A phenylalanine in a loop of the target, a Knr4/Smi1-like domain-containing protein from Acinetobacter, sits among the nonpolar side chains of a 63-residue minibinder. Beside it, the binder's arginine-rich first strand lies against strands of the target. Every structure and effect described here is computed, and none is measured.

Target sequence: MIKFPKLQDFQYVSEFQHWFASIENQWVDVLIPNEYAEIFPEQQFDFLKLAEPLVTDLVQFGEQYIQQFSALDLSNGELNSIRYHAFNHISCIELCYIFEQDPNFLWSVAFEQNPQKGDRLDVGCSSLDYGYNAIILHREPI

Starting binder, the initial running best: RRRRVFRIPAGKMEDTLDTIRAKGYEDIEVIRDDDGDIDRIIVDLPSGDTVVLVADDSIEYLQ

Predicted structure:
């Protein structure tokens, strides 16, 4: 079970332009990008927090989604981070993974919240039964 | 031992590198693309952790 950090556990790291906290015992970072340190991004944190009861299921789906589209035989991905991400002004929860079969790349799946749960199709993604839709798949060198 | 990945707007990567150097980080690797723009900045921390800053030029992620 993944429990999100408390609001007061977040710290701003100015050289990295993010509010950041780690999930204890999981080595997973929760990241919210923000240019300014003066105001904690509470709305973005609240958006991420809504997913907390489902995040374990989203992590499993995100890994399976990556495996479906990868030409590599990927398995047992390590969740690296959970991020707030805005895509075309749509708020997303993004799950980022590192696989030992592809260790120099970060694989990411961004989910939008879908109130009509699991019935929407979007560009290159499929609906989930959890009220979230995968809308972006990304692989980037790290 | 841990890799911590931060996405930085591509247009801010040079300023971010200057800030990192000014703050006294010592083990810094800069990886540039074929156009000479910074693609990644890798900082090895004394703790053994690694920070990777990745240039993000995708408008889809909106800052």
């Amino acid at each position: 079970m993944i429990k999100f950090p408390k609001l007061q556990d977040f710290q701003y790291v100015s050289e990295f332009q993010h509010w950041f906290a780690s999930i204890e015992n999981q080595w997973v970072d929760v990241l919210i990008p923000n240019e300014y340190a003066e105001i904690f991004p509470e709305q973005q944190f609240d958006f991420l927090k809504l997913a907390e009861p489902l995040v374990t299921d989203l992590v499993q789906f995100g890994e399976q989604y990556i495996q479906q589209f990868s030409a590599l035989d990927l398995s047992n991905g390590e969740l690296n981070s959970i991020r707030y991400h805005a895509f075309n002004h749509i708020s997303c929860i993004e799950l980022c993974y590192i696989f030992e079969q592809d260790p120099n790349f970060l694989w990411s799946v961004a989910f939008e919240q879908n109130p009509q749960k699991g019935d929407r199709l979007d560009v290159g993604c499929s609906s989930l039964d959890y009220g979230y839709n995968a809308i972006i798949l990304h692989r980037e060198p790290i | 031992r841990r890799r911590r990945v931060f996405r930085i707007p591509a247009g801010k990567m040079e300023d971010t590198l200057d800030t990192i150097r000014a703050k006294g980080y010592e083990d810094i690797e800069v990886i540039r693309d074929d156009d000479g723009d910074i693609d990644r900045i890798i900082v090895d921390l004394p703790s053994g952790d690694t920070v990777v800053l990745v240039a993000d030029d995708s408008i889809e992620y909106l800052q």

The first mutant is Y25H+R40I+L53I. Binder Tyr25 hydrogen-bonds to target Glu15, Arg40 rests on target Pro141 and Ile142, and Leu53 meets the target's loop phenylalanine, Phe16. This variant shows greatly reduced predicted binding. No reliable bound arrangement emerges, so no single swap can be blamed.

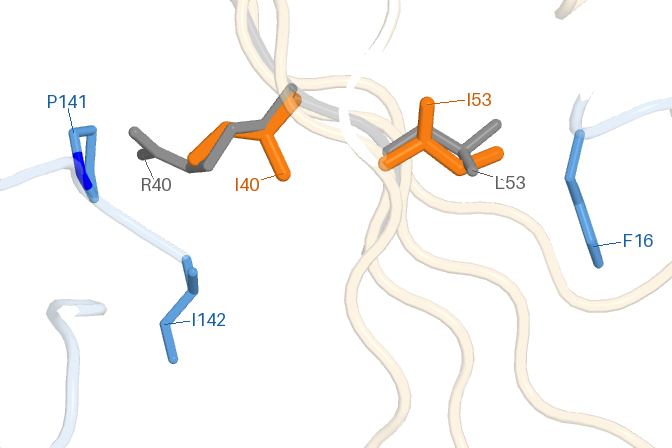
R40I and L53I near target Phe16, Pro141 and Ile142, with old side chains gray, new ones orange and target residues blue. Here and below, any dashes link polar atoms that lie close in one sampled model; the text follows the consensus of the predictions, so the two can differ.

K12Q replaces a lysine in the binder's helix that forms a salt bridge with target Glu35. The result is a tighter predicted binder than the running best. Gln12 hydrogen-bonds to target Gln17, suggesting that a neutral amide, able to donate and accept hydrogen bonds, suits this polar spot. K12Q is carried forward.

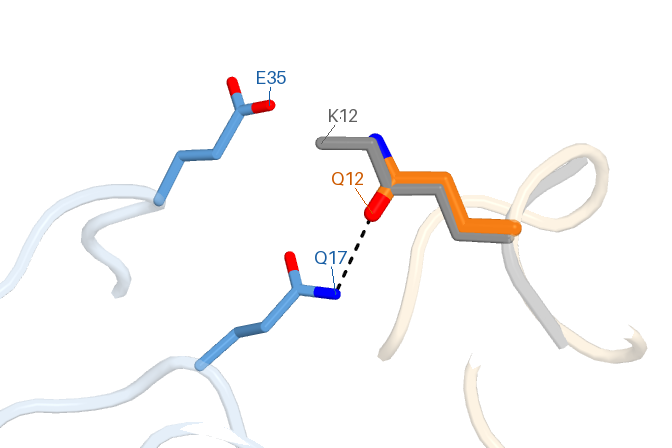
K12Q with target Gln17 and Glu35.

K23A shortens a helix lysine that lies against target Glu15 and pairs with its charge. The modelled complex seems more loosely bound. Alanine scarcely reaches the glutamate, so the loss probably reflects missing packing and charge attraction together.

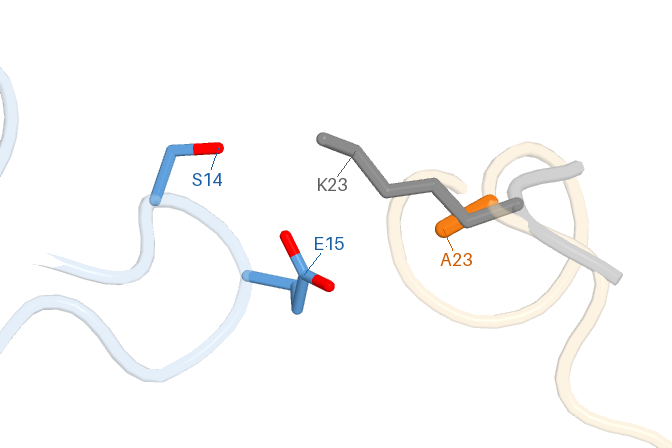
K23A with target Ser14 and Glu15.

R3T alters the first strand, where binder Arg3 touches target Ile98 and hydrogen-bonds to the backbone of target Pro103. Predicted binding is impaired. Threonine keeps the position's main-chain hydrogen bond to target Asn80 but loses the other contacts, apparently for lack of arginine's reach and polar tip.

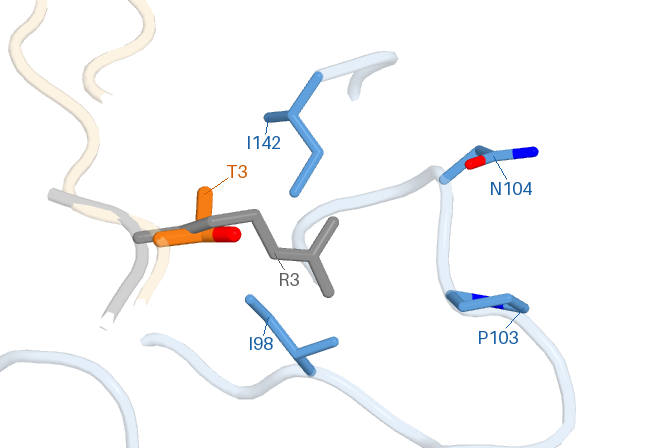
R3T with target Ile98, Pro103, Asn104 and Ile142.

In T16R+V51I+A55S, the helix residue Thr16 only grazes target Glu15 and Gln17, while on the binder's fourth strand Val51 touches target Phe16 and Ala55 has no steady partner. With these swaps in place, predicted binding rises. The binder shifts, and its Arg16 hydrogen-bonds to the target backbone at Ser14 and Glu15 while lying against Gln17. Ile51 still meets target Phe16, and Ser55 remains unengaged. Arginine's grip on the loop is a plausible cause, though its contribution is not isolated. All three swaps are kept.

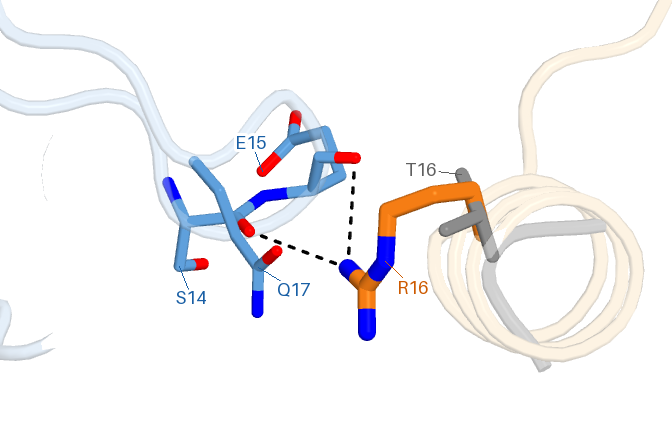
T16R with target Ser14, Glu15 and Gln17.

R1F+S58G changes two binder loop residues: Arg1, which brushes target Trp27, and Ser58, which rests on target Pro141. The binder is expected to lose affinity relative to the running best. Neither new residue holds a steady contact. Glycine may give up packing and loosen its loop, but R1F could also contribute.

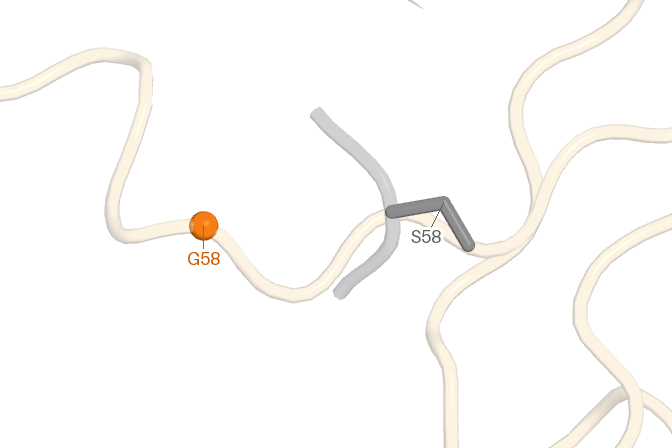
S58G, with the old binder laid onto the new pose.

Y61R replaces a fifth-strand tyrosine lying against target Phe87, Ile136 and His138. The variant shows reduced predicted binding. Of those partners, arginine retains only Phe87, suggesting that in this sequence the aromatic ring covers the patch better.

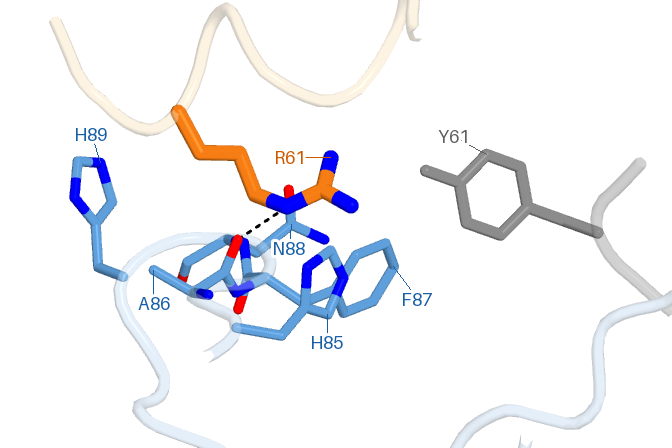
Y61R near target His85, Phe87 and His89, with the old binder laid onto the new pose.

L62E changes the neighboring leucine, which nestles against target Trp107 and Leu137 and shares a backbone hydrogen bond with the latter. The result is a far looser predicted binder than the running best. Glu62 finds no steady partner, and binder Val54 and Ser58 lose contacts too. A carboxylate is costly to bury against nonpolar side chains, which probably dislodges this strand.

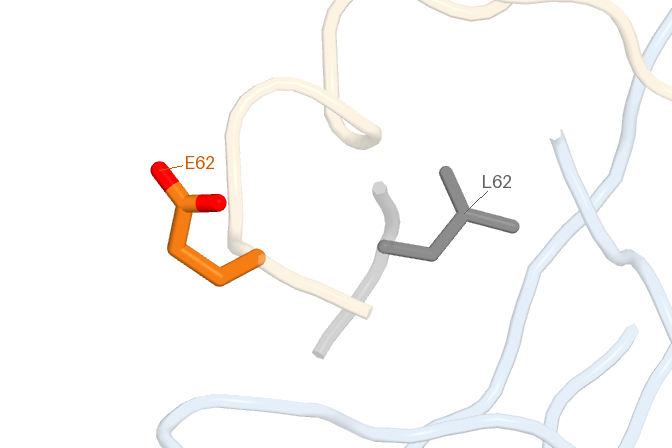
L62E, with the old binder laid onto the new pose.

I59V+Y61R trims a binder loop isoleucine that touches target His138 and again replaces the tyrosine on target Phe87, Ile136 and His138. The modelled complex seems more tightly bound. Val59 touches target His138 and Glu140, Arg61 lies on target Ile136 and His138, and binder Leu62 gains target Phe69. Since Y61R alone was unfavorable, I59V makes the difference in its presence, perhaps by letting the strand settle differently. A swap's effect can thus depend on its neighbors. Both are carried forward.

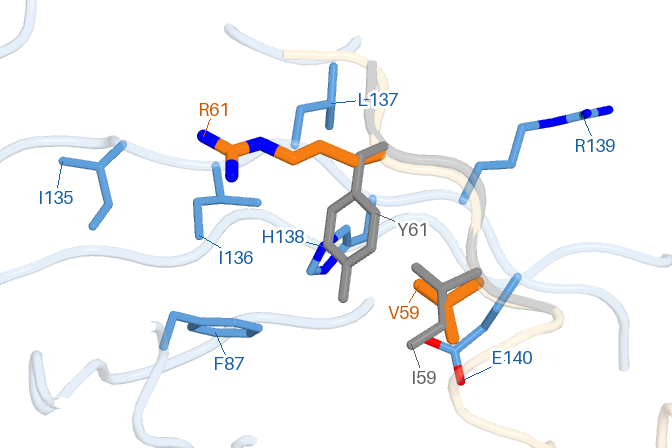
I59V and Y61R with target Phe87, Ile136, His138 and Glu140.

In R4D+Q12M+E60M, binder Arg4 starts with a salt bridge to target Asp29, Gln12 with a hydrogen bond now to target Glu35, and Glu60 with a backbone pairing to target Arg139. Predicted binding is severely impaired. The binder cannot be placed with confidence. Repulsion between the new aspartate and target Asp29 is plausible, but cannot be separated from the effects of the methionines.

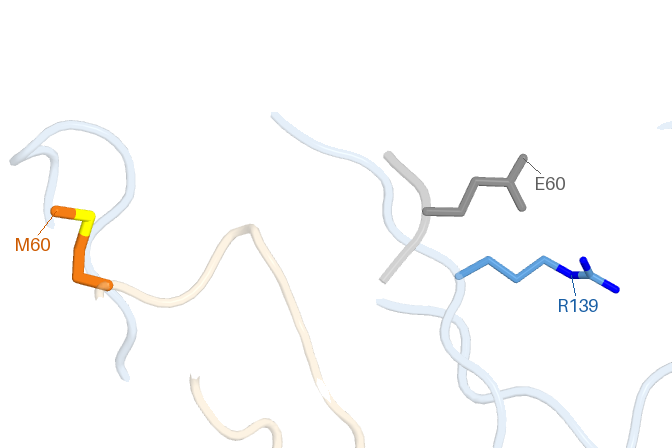
E60M near target Arg139, with the mutant laid onto the earlier design's pose.

S47D+S58V changes two binder loop serines, the first without a steady target contact and the second on target Pro141. With these swaps in place, predicted binding stays about level. Asp47 remains unengaged and Val58 keeps the proline contact, which may explain the tolerance. Neither swap is kept.

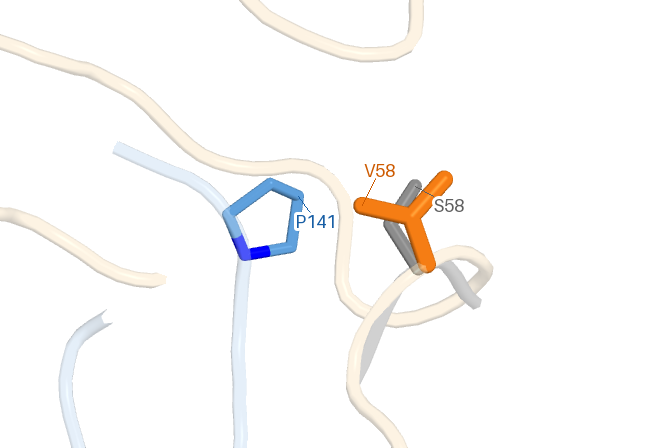
S58V with target Pro141.

R3L+E60Y replaces the arginine that reaches target Ile98, Pro103 and Ile142, and the glutamate whose backbone pairs with target Arg139. A loss in affinity is predicted. Both positions keep their main-chain hydrogen bonds, and Leu3 still touches target Ile142 but loses Ile98 and Pro103. The resemblance to R3T points toward the missing arginine, although E60Y may share responsibility.

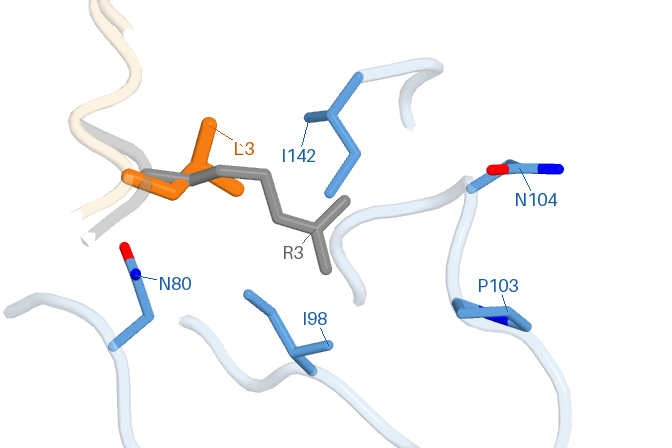
R3L with target Asn80, Ile98, Pro103 and Ile142.

In R16E+E60H+Q63W, binder Arg16 initially holds the target backbone at Ser14 and Glu15, Glu60 pairs with target Arg139, and Gln63 hydrogen-bonds to target Tyr65 and Leu137 while touching Phe69. The variant shows sharply reduced predicted binding. Those hydrogen bonds disappear. Instead, Glu16 bonds to target Gln17, His60 touches target Phe87, and Trp63 lies on target Phe69, Ile136 and Leu137. Glutamate cannot donate hydrogen bonds to backbone carbonyls, and the new packing seems a poor substitute for strand pairing, but each swap's share is unknown.

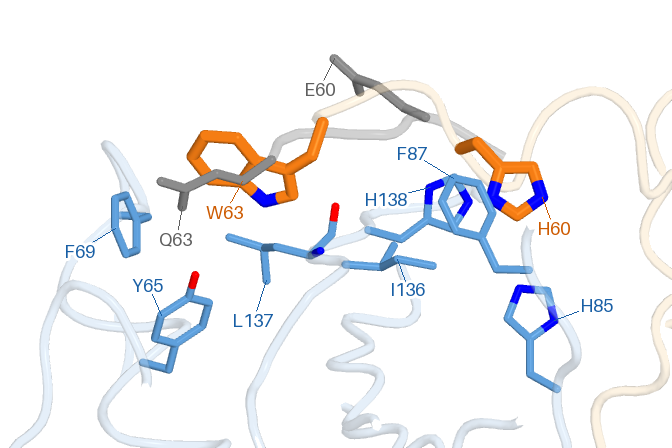
Q63W and E60H with target Tyr65, Phe69, Phe87 and Leu137.

R16H+L53Q replaces the same loop-holding arginine and the leucine against target Phe16. The result is a much looser predicted binder than the running best. No dependable complex emerges. Histidine's shorter reach and glutamine's polarity beside an aromatic ring could each weaken the hold on this target loop.

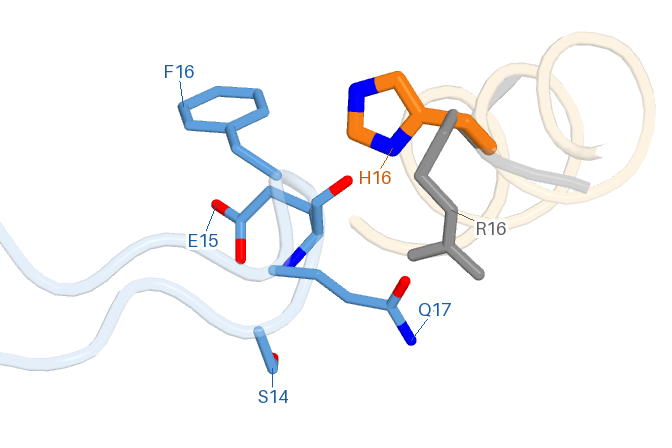
R16H near target Ser14 through Gln17, with the mutant laid onto the earlier design's pose.

In R4S+I20V+S58V, binder Arg4 pairs with target Asp29, Ile20 touches target Glu15 and Phe16, and Ser58 meets target Pro141. The modelled complex seems about as tightly bound. Ser4 hydrogen-bonds to the aspartate, Val20 only skims the phenylalanine, and Val58 stays on the proline. A hydrogen bond may therefore stand in for the salt bridge. The running best is unchanged.

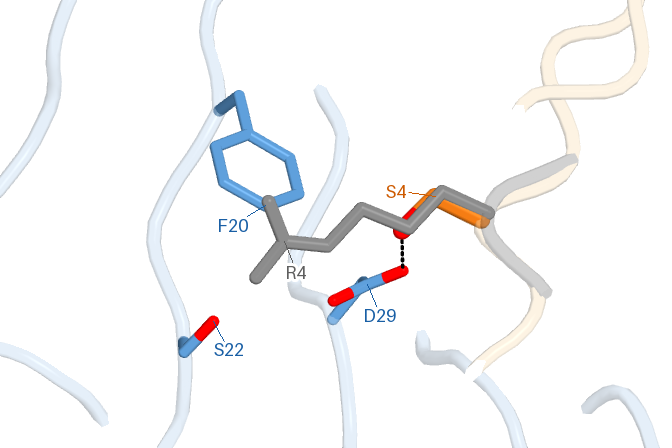
R4S with target Phe20, Ser22 and Asp29.

S58V alone replaces the loop serine on target Pro141. Predicted binding is essentially preserved. Valine touches the same proline, so either small side chain appears adequate. Elsewhere, binder Arg40 gains a hydrogen bond to the backbone of target Ile142, while binder Lys23 loses its salt bridge. Serine is retained.

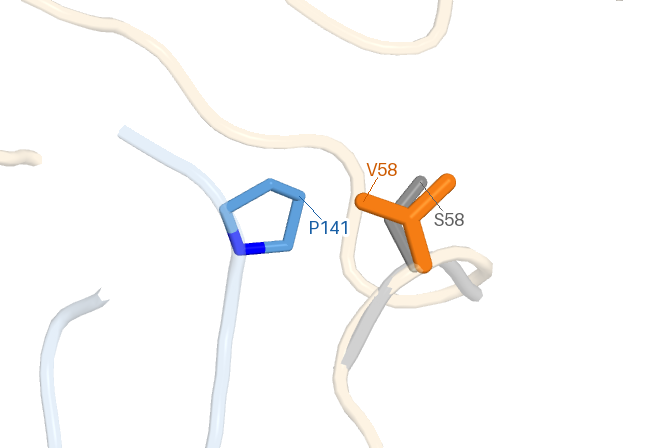
S58V beside target Pro141.

L45K changes a third-strand leucine with no steady target contact. With lysine in place, predicted binding falls steeply. No convincing bound position is found, and the interface contacts do not explain why. The leucine may support the binder's own fold.

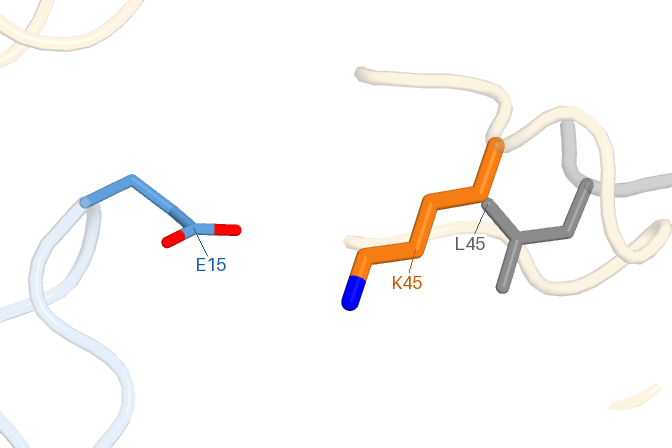
L45K with target Glu15.

The best design overall is K12Q+T16R+V51I+A55S+I59V+Y61R, which has a confidently modelled interface and is predicted to bind far better than the start.

Final sequence: RRRRVFRIPAGQMEDRLDTIRAKGYEDIEVIRDDDGDIDRIIVDLPSGDTIVLVSDDSVERLQ

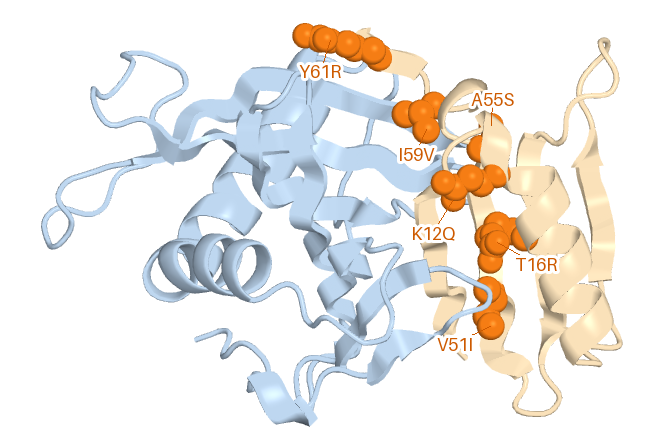
The final complex, with the target pale blue, the binder pale orange and side chains that differ from the start as orange spheres.

The predictions favor a binder that engages three regions of this target. Around the target's Ser14 to Gln17 loop, they favor nonpolar side chains at binder positions 6, 51 and 53 against Phe16, glutamine at 12, arginine at 16 to reach the backbone, and lysine at 23 beside target Glu15. Along the binder's first strand, they favor arginine at 3 and a hydrogen-bond donor at 4, with Arg7 paired to target Glu94 and Glu140. At the binder's far end, they favor backbone pairing with target Leu137 and Arg139, a hydrophobic residue at 62, and valine at 59 when 61 is arginine. Position 58 accepts serine or valine.

The predictions argue against shortening binder Arg3 or Lys23 and against putting a charge in place of Leu62 or Leu45. Less certainly, because those swaps came in groups, they also disfavor acids at binder positions 4 and 16, a polar residue at 53 and glycine at 58.